Researcher: The target is the bacterial mRNA interferase HigB: MRIIKAATIREMAHDHPRAEMALVRWLRISKAARWRHLAEVRTAFRAADEVKVASGRTVVVFNIGGNKNRLIAAIHYNMGKLYVLGFMSHREYSLDRWKESL

The starting nanobody, numbered sequentially along its chain, is: DVQLQESGGGSVQAGGSLTLSCTASGLISSITRMGWYRQAPGKERELIATIIIGGPPRYKDSVQGRFIITRDNTGDNTKSTVTLQMNRLKPEDTAVYYCNTIGITGFRETWGQGTRVTVSS

The two are predicted to dock like this:
Amino acid sequence: MRIIKAATIREMAHDHPRAEMALVRWLRISKAARWRHLAEVRTAFRAADEVKVASGRTVVVFNIGGNKNRLIAAIHYNMGKLYVLGFMSHREYSLDRWKESL
Amino acid sequence: DVQLQESGGGSVQAGGSLTLSCTASGLISSITRMGWYRQAPGKERELIATIIIGGPPRYKDSVQGRFIITRDNTGDNTKSTVTLQMNRLKPEDTAVYYCNTIGITGFRETWGQGTRVTVSS
């Protein structure tokens, strides 16, 4: 997948040492993949889930570093593109505020 | 950090049009979503239009078909601008309108100071 923006994800990994290895692994796997639907995403990231947000959009949520962090993405399967929308702690994710903002 | 500058508010008769503008500057490379909220007197702030990277605009039902959010990516790479074209305005559209941005890390929000829109019957 083409990751938008991969440079920002690398900076984020550098700034979050506890999540760095998991983010670098996520980035490596996602860049090498050509996912056509959620079932293929789940082959690489078993806990990946689709979530419908307040605007009516559907996004994909990834676990990063076990249950410590969540990465939120919009995936355009037909274009082979993945847009990273957010990265947050499990605590921030569980507040559900992010759903109301998308 | 991100700084927001809003403009375009004012007073208009019912059936009229207004265009709001919001310009983000600073650390704009981290912005993944820009949106417009409004708060009518005595009501809670509500999300009315959003645009994310990699997705089409989305609207609250009450403004769908009347309001158009557009992200301007032309010109200056140090700024990001969104506009809200508001058509066929109604008295119930009277509110303070807020621009909002969300950054990628921690869903960090930045809010504009708000711009007042008054629609007279």

All structures and binding effects here come from computation rather than measurement.

For the first round, tell me what G54N does to affinity for the target.

Modeller: Lowers it, by prediction. G54, in the binder's CDR2, hydrogen-bonds through its backbone to target H76. With asparagine, no reliable binding arrangement emerges, so the loop may need glycine's small size or flexibility. G54 stays.

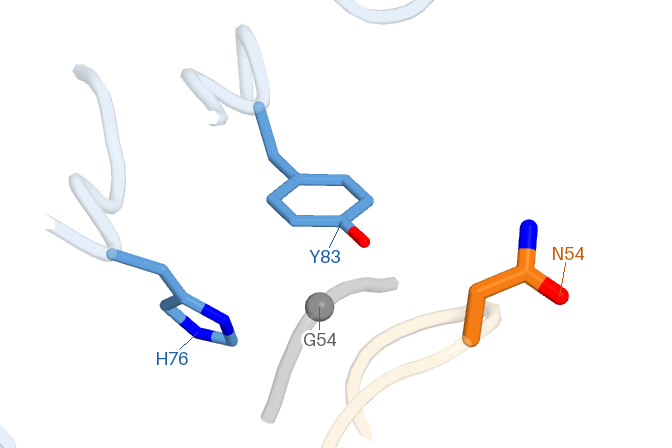
G54N laid onto the earlier design's pose near target H76 and Y83, with the old side chain gray, the new one orange and target residues blue. These views use one predicted model apiece and draw its polar contacts as dashes; the text follows the consensus of the predictions, so the two can differ.

Researcher: Give me a call on I104M: keep, cut, or indifferent?

Modeller: Indifferent; predicted binding is about flat. In CDR3, I104 rests against target T8, V84 and G86 and pairs backbone to backbone with F87. Methionine preserves all this and reaches target M12, while binder E109 gains a hydrogen bond to target S101. The additions bring no clear benefit, so isoleucine remains.

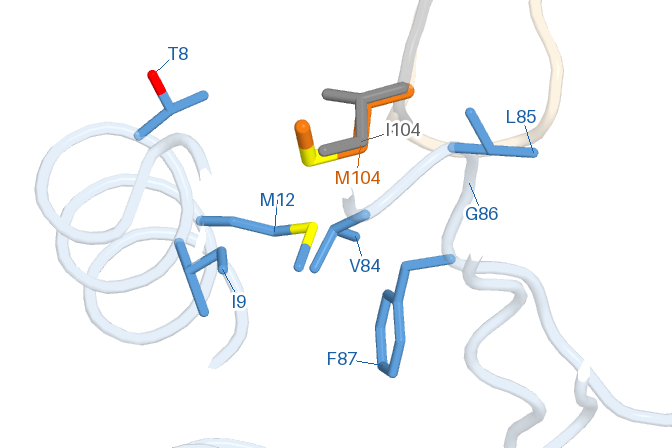
I104M among target T8, M12, V84, G86 and F87.

Researcher: Which direction does binding move with G55L?

Modeller: Sharply upward, in the prediction. This CDR2 glycine only grazes target R57, whereas leucine lies against it, and binder I52 gives up its own contact there. Arginine has a long hydrocarbon stem, which leucine plausibly helps bury. This becomes the best design so far.

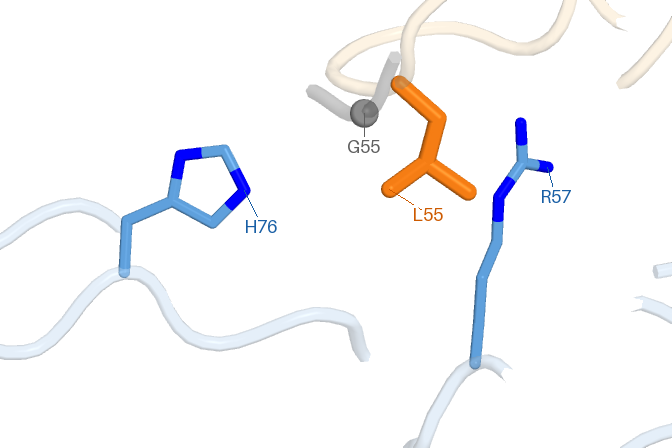
G55L beside target R57 and H76.

Researcher: Classify S29K+G54R+T105L as affinity-enhancing, affinity-reducing, or neutral.

Modeller: Strongly affinity-reducing, as modelled. In CDR1, K29 makes only glancing contacts, much as serine did. In CDR3, L105 settles against target M12, H16 and F87. But R54 loses the H76 hydrogen bond, brings its positive charge near target R2, and meets target Y83, which binder I53 lets go. I suspect position 54, though the changes came together. None is kept.

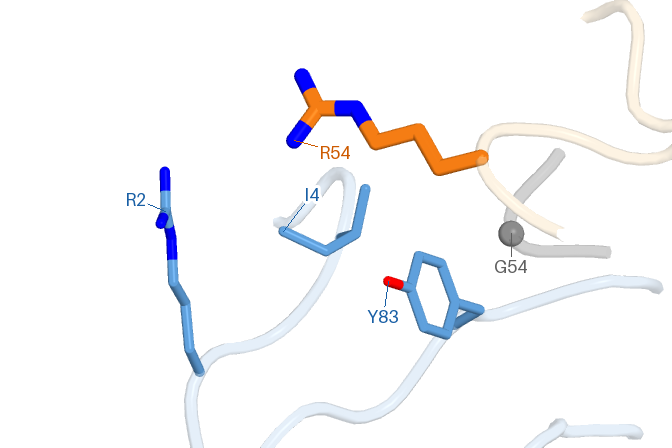
G54R near target R2, I4 and Y83.

Researcher: Does binding get worse or better with L55T+I104W+F107Y?

Modeller: Much worse, the prediction says, and the complex has no dependable structure. Threonine shortens the side chain covering target R57, and tryptophan adds bulk near target T8. Tyrosine puts a hydroxyl where CDR3's F107 nestles among target L85, G86, M88, W98, S101 and L102, a largely nonpolar patch. Any of these could be responsible, and all are dropped.

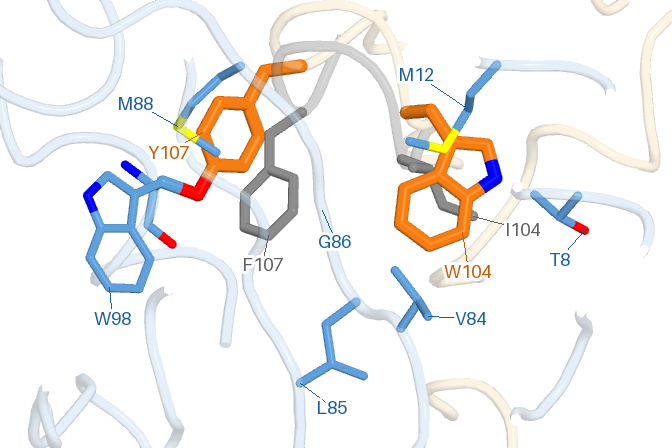
I104W and F107Y with target T8, M12, L85, M88 and W98.

Researcher: Is I52M+G54S+F107L likely to strengthen binding?

Modeller: No, it is predicted to weaken it greatly, again without a trustworthy arrangement. These changes alter CDR2's contact with target L102, replace the glycine bonded to target H76, and remove the aromatic ring beside target W98. Their effects can't be separated, and the set is discarded.

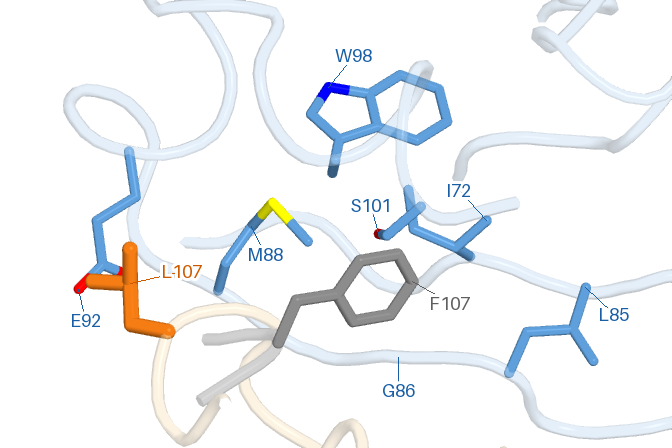
F107L among target L85, M88, W98 and S101.

Researcher: What does S29K alone do to affinity?

Modeller: Leaves it about unchanged, by prediction. Serine skims target T8 and E11, while lysine skims only T8 and forms no salt bridge. Binder I102 also slips off target S101. The lysine by itself therefore seems an unlikely cause of the earlier drop with S29K+G54R+T105L. S29 stays.

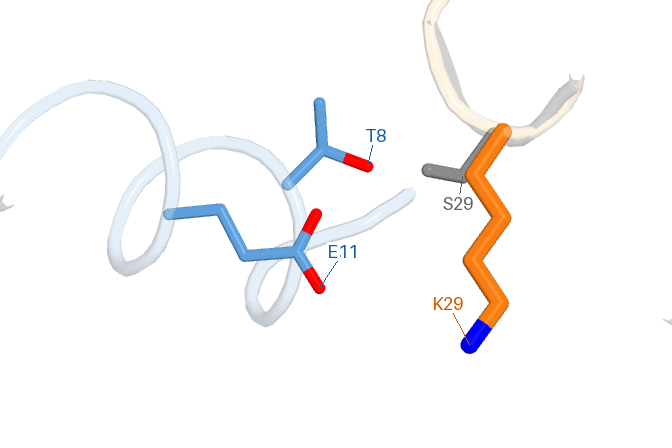
S29K near target T8 and E11.

Researcher: Keep, cut, or indifferent on I52L?

Modeller: Cut; modelled binding worsens. Leucine retains target L102 and adds L85, and binder L55 reaches target A74. However, the binder's G54 loses its bond to target H76, I53 leaves Y83, and I102 leaves S101. Moving the side chain's branch point may shift CDR2 enough to cost more than it gains.

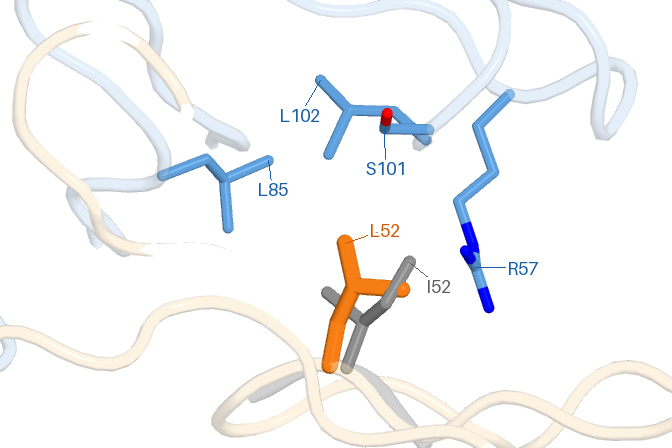
I52L with target R57, L85, S101 and L102.

Researcher: Which way does binding move with L55P?

Modeller: Downward, as computed. Proline still touches target R57, but the G54 bond to target H76 disappears, as do the contacts of binder I102 with target S101 and binder F107 with target L85. Proline's ring restricts the backbone, perhaps pulling the neighboring glycine out of position. Leucine stays.

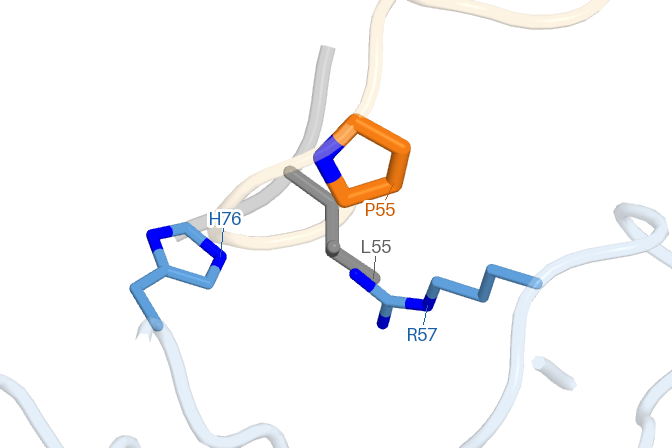
L55P beside target R57 and H76.

Researcher: How would you classify G54K?

Modeller: Affinity-reducing, by prediction. Lysine reaches target I4 and Y83, but the H76 hydrogen bond goes and binder I53 loses Y83. Arginine produced similar losses, which suggests that a long side chain here competes with its neighbor. We keep glycine.

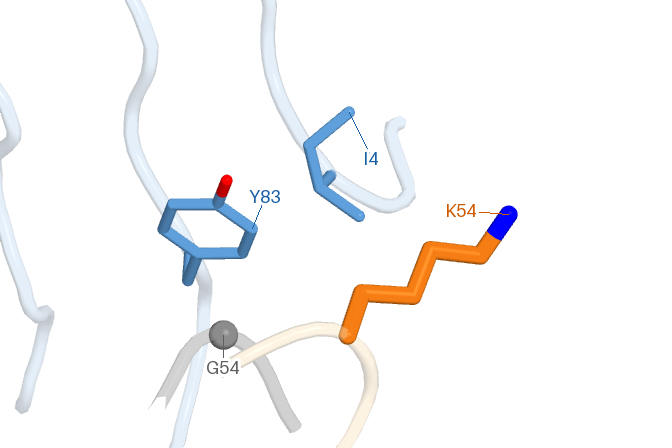
G54K near target I4 and Y83.

Researcher: Is binding worse or better with I52Y+G54L+T105V?

Modeller: Worse, going by the prediction. Y52 still meets target L102, V105 reaches M12, and L54 leans on H76 and Y83 without glycine's hydrogen bond. Binder I53 gains target L85 and a backbone bond to R57. Meanwhile, binder T32 loses its packing against target L85, and binder R33 and I102 both release target S101. The interface seems to rearrange, with no single change isolated as the cause. None is carried forward.

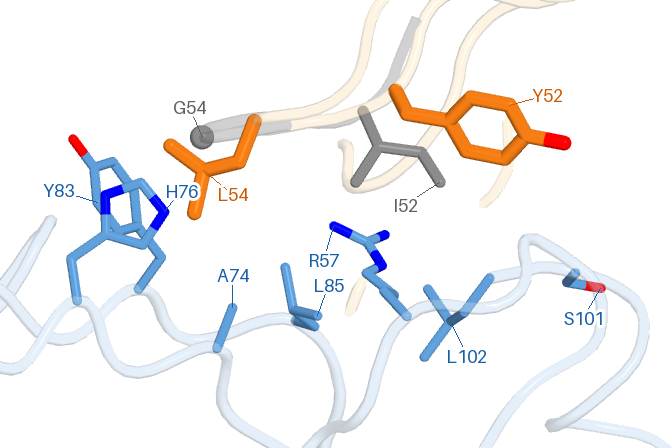
G54L and I52Y among target R57, H76, Y83, L85 and L102.

Researcher: Is P57V likely to strengthen binding?

Modeller: Yes, it is predicted to. Neither proline nor valine at this CDR2 position holds a lasting contact with the target, and binder I102 loses target S101, so the contacts don't explain the gain. Removing proline might let the loop settle more comfortably. This is now the best design so far.

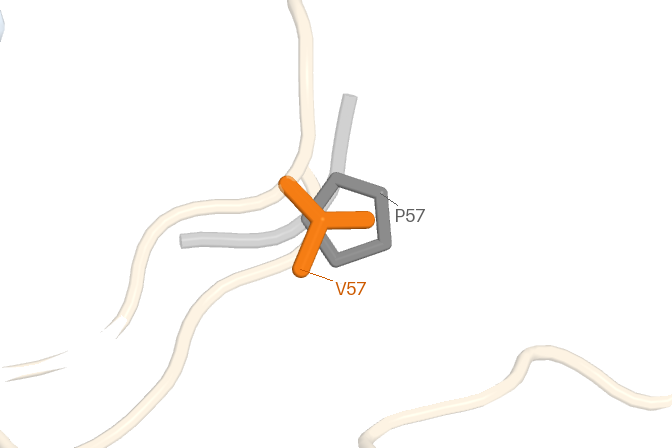
P57V, with no target residue close enough to be drawn.

Researcher: Tell me what I53L does to affinity.

Modeller: Leaves it essentially where it was, as modelled. Both side chains sit against target Y83, whose aromatic ring seems to accept either hydrocarbon shape. Isoleucine stays.

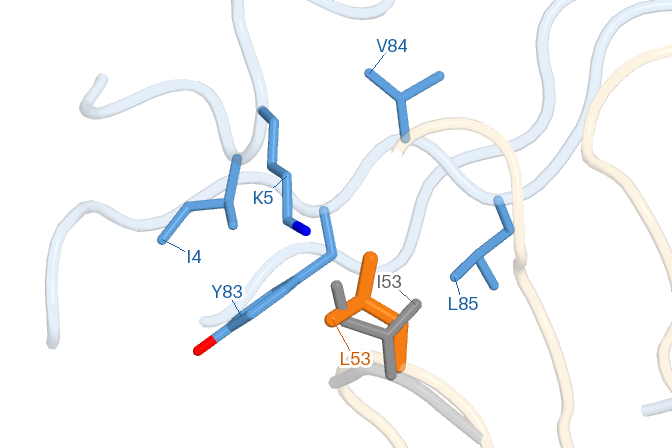
I53L near target I4, Y83 and L85.

Researcher: What's your call on R33Y?

Modeller: Cut; predicted binding worsens substantially. R33, in CDR1, hydrogen-bonds to the backbone of target S101. Tyrosine touches that residue but makes no such bond. Arginine's long, flexible hydrogen-bond donor probably provides an anchor that contact from a ring cannot replace.

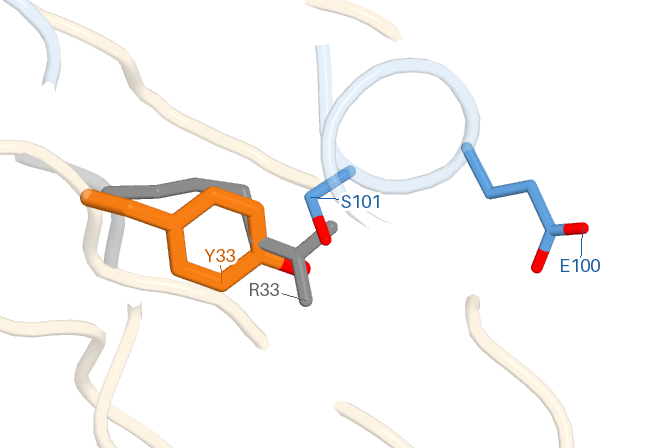
R33Y beside target E100 and S101.

Researcher: Which direction does binding move with S29D+T32V+I53L?

Modeller: Upward, by prediction. D29 turns a marginal contact into a salt bridge with target K5. V32, also in CDR1, gives up threonine's hydrogen bond to the backbone of target L85 but still rests against that residue. L53 covers target L85 as well as Y83, while binder I104 loses a contact with target M12. Since I53L alone was neutral, the gain may involve the charge pairing, the more hydrophobic surroundings of L85, or both. All three enter the best design so far.

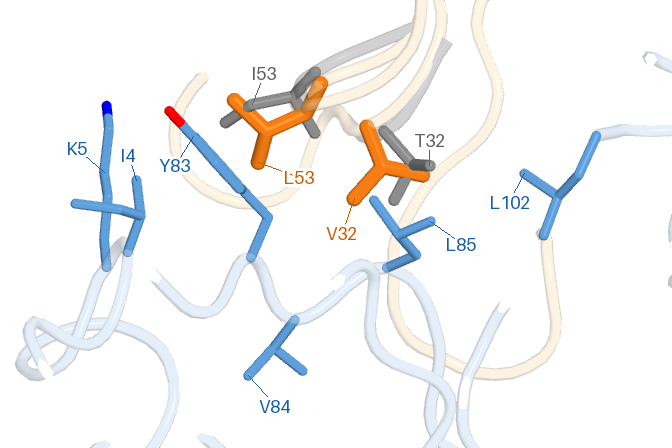
I53L and T32V among target K5, Y83, L85 and L102.

Researcher: Is S30R affinity-enhancing, affinity-reducing, or neutral?

Modeller: Neutral, as computed. This CDR1 serine has no stable partner on the target. Arginine forms a salt bridge with target D15, and binder I104 regains target M12. A charge pair may barely repay the cost of shedding water and immobilizing a long side chain. S30 remains.

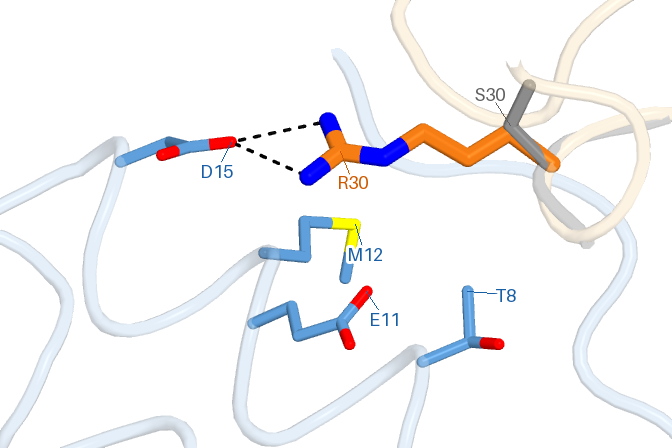
S30R near target T8, E11, M12 and D15.

Researcher: Does binding get worse or better with I102V?

Modeller: Most likely neither, the prediction says. I102, in CDR3, now only brushes target S101, and the shorter valine makes no persistent contact. There appears to be little to lose here. Isoleucine is retained.

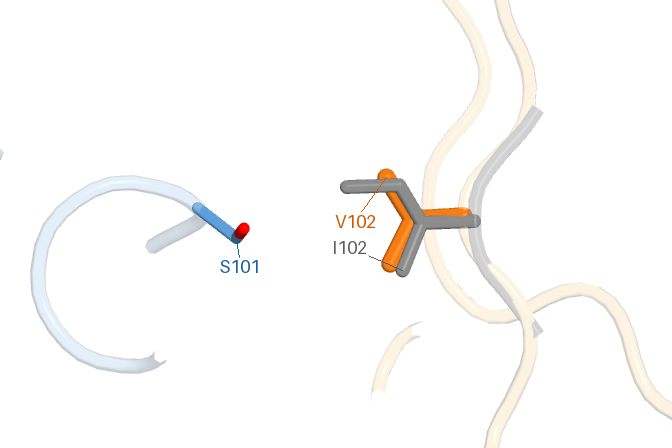
I102V near target S101.

Researcher: Is G106T likely to strengthen binding?

Modeller: No, it is expected to weaken it severely. This CDR3 glycine pairs backbone to backbone with target F87, and threonine keeps that bond, so the contacts leave the drop unexplained. A branched side chain could crowd the site or strain the loop. Glycine stays.

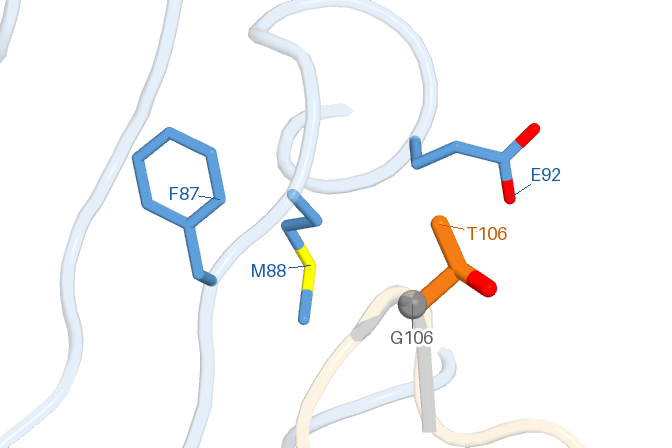
G106T beside target F87, M88 and E92.

Researcher: Which design is best overall?

Modeller: The one carrying S29D+T32V+I53L+G55L+P57V, which has a confidently modelled interface and is predicted to bind far better than the start: DVQLQESGGGSVQAGGSLTLSCTASGLIDSIVRMGWYRQAPGKERELIATIILGLPVRYKDSVQGRFIITRDNTGDNTKSTVTLQMNRLKPEDTAVYYCNTIGITGFRETWGQGTRVTVSS

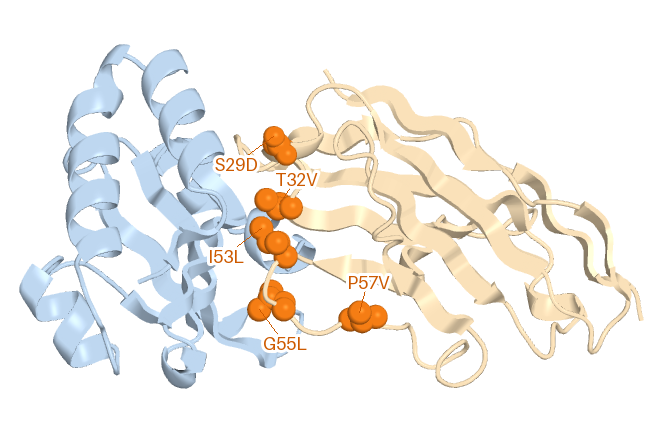
The whole final complex, with the target pale blue, the binder pale orange and side chains that differ from the start as orange spheres.

Researcher: What does this target want from a binder?

Modeller: The predictions favor hydrophobic coverage of the target's strands, held in place by hydrogen bonds involving the backbone. In CDR3, I104 and G106 pair with target F87. Position 104 accepts isoleucine or methionine, while 106 does much better as glycine than threonine. F107 fills the patch around target M88 and W98, though it was only replaced alongside other changes, so the need for phenylalanine is less certain.

In CDR2, they favor leucine at 55 against target R57, isoleucine at 52 against target L102, and leucine or isoleucine at 53 against target Y83. Glycine at 54 preserves the bond to target H76, and every variant replacing it fared worse. In CDR1, they favor R33 reaching the backbone of target S101 and, as part of a combined change, D29 facing target K5 with V32 against target L85.

They argue against side chains at binder position 54, proline at 55 or 57, threonine at 106 and tyrosine at 33. Extra contacts alone do not ensure better predicted binding, especially when existing hydrogen bonds are lost to make them.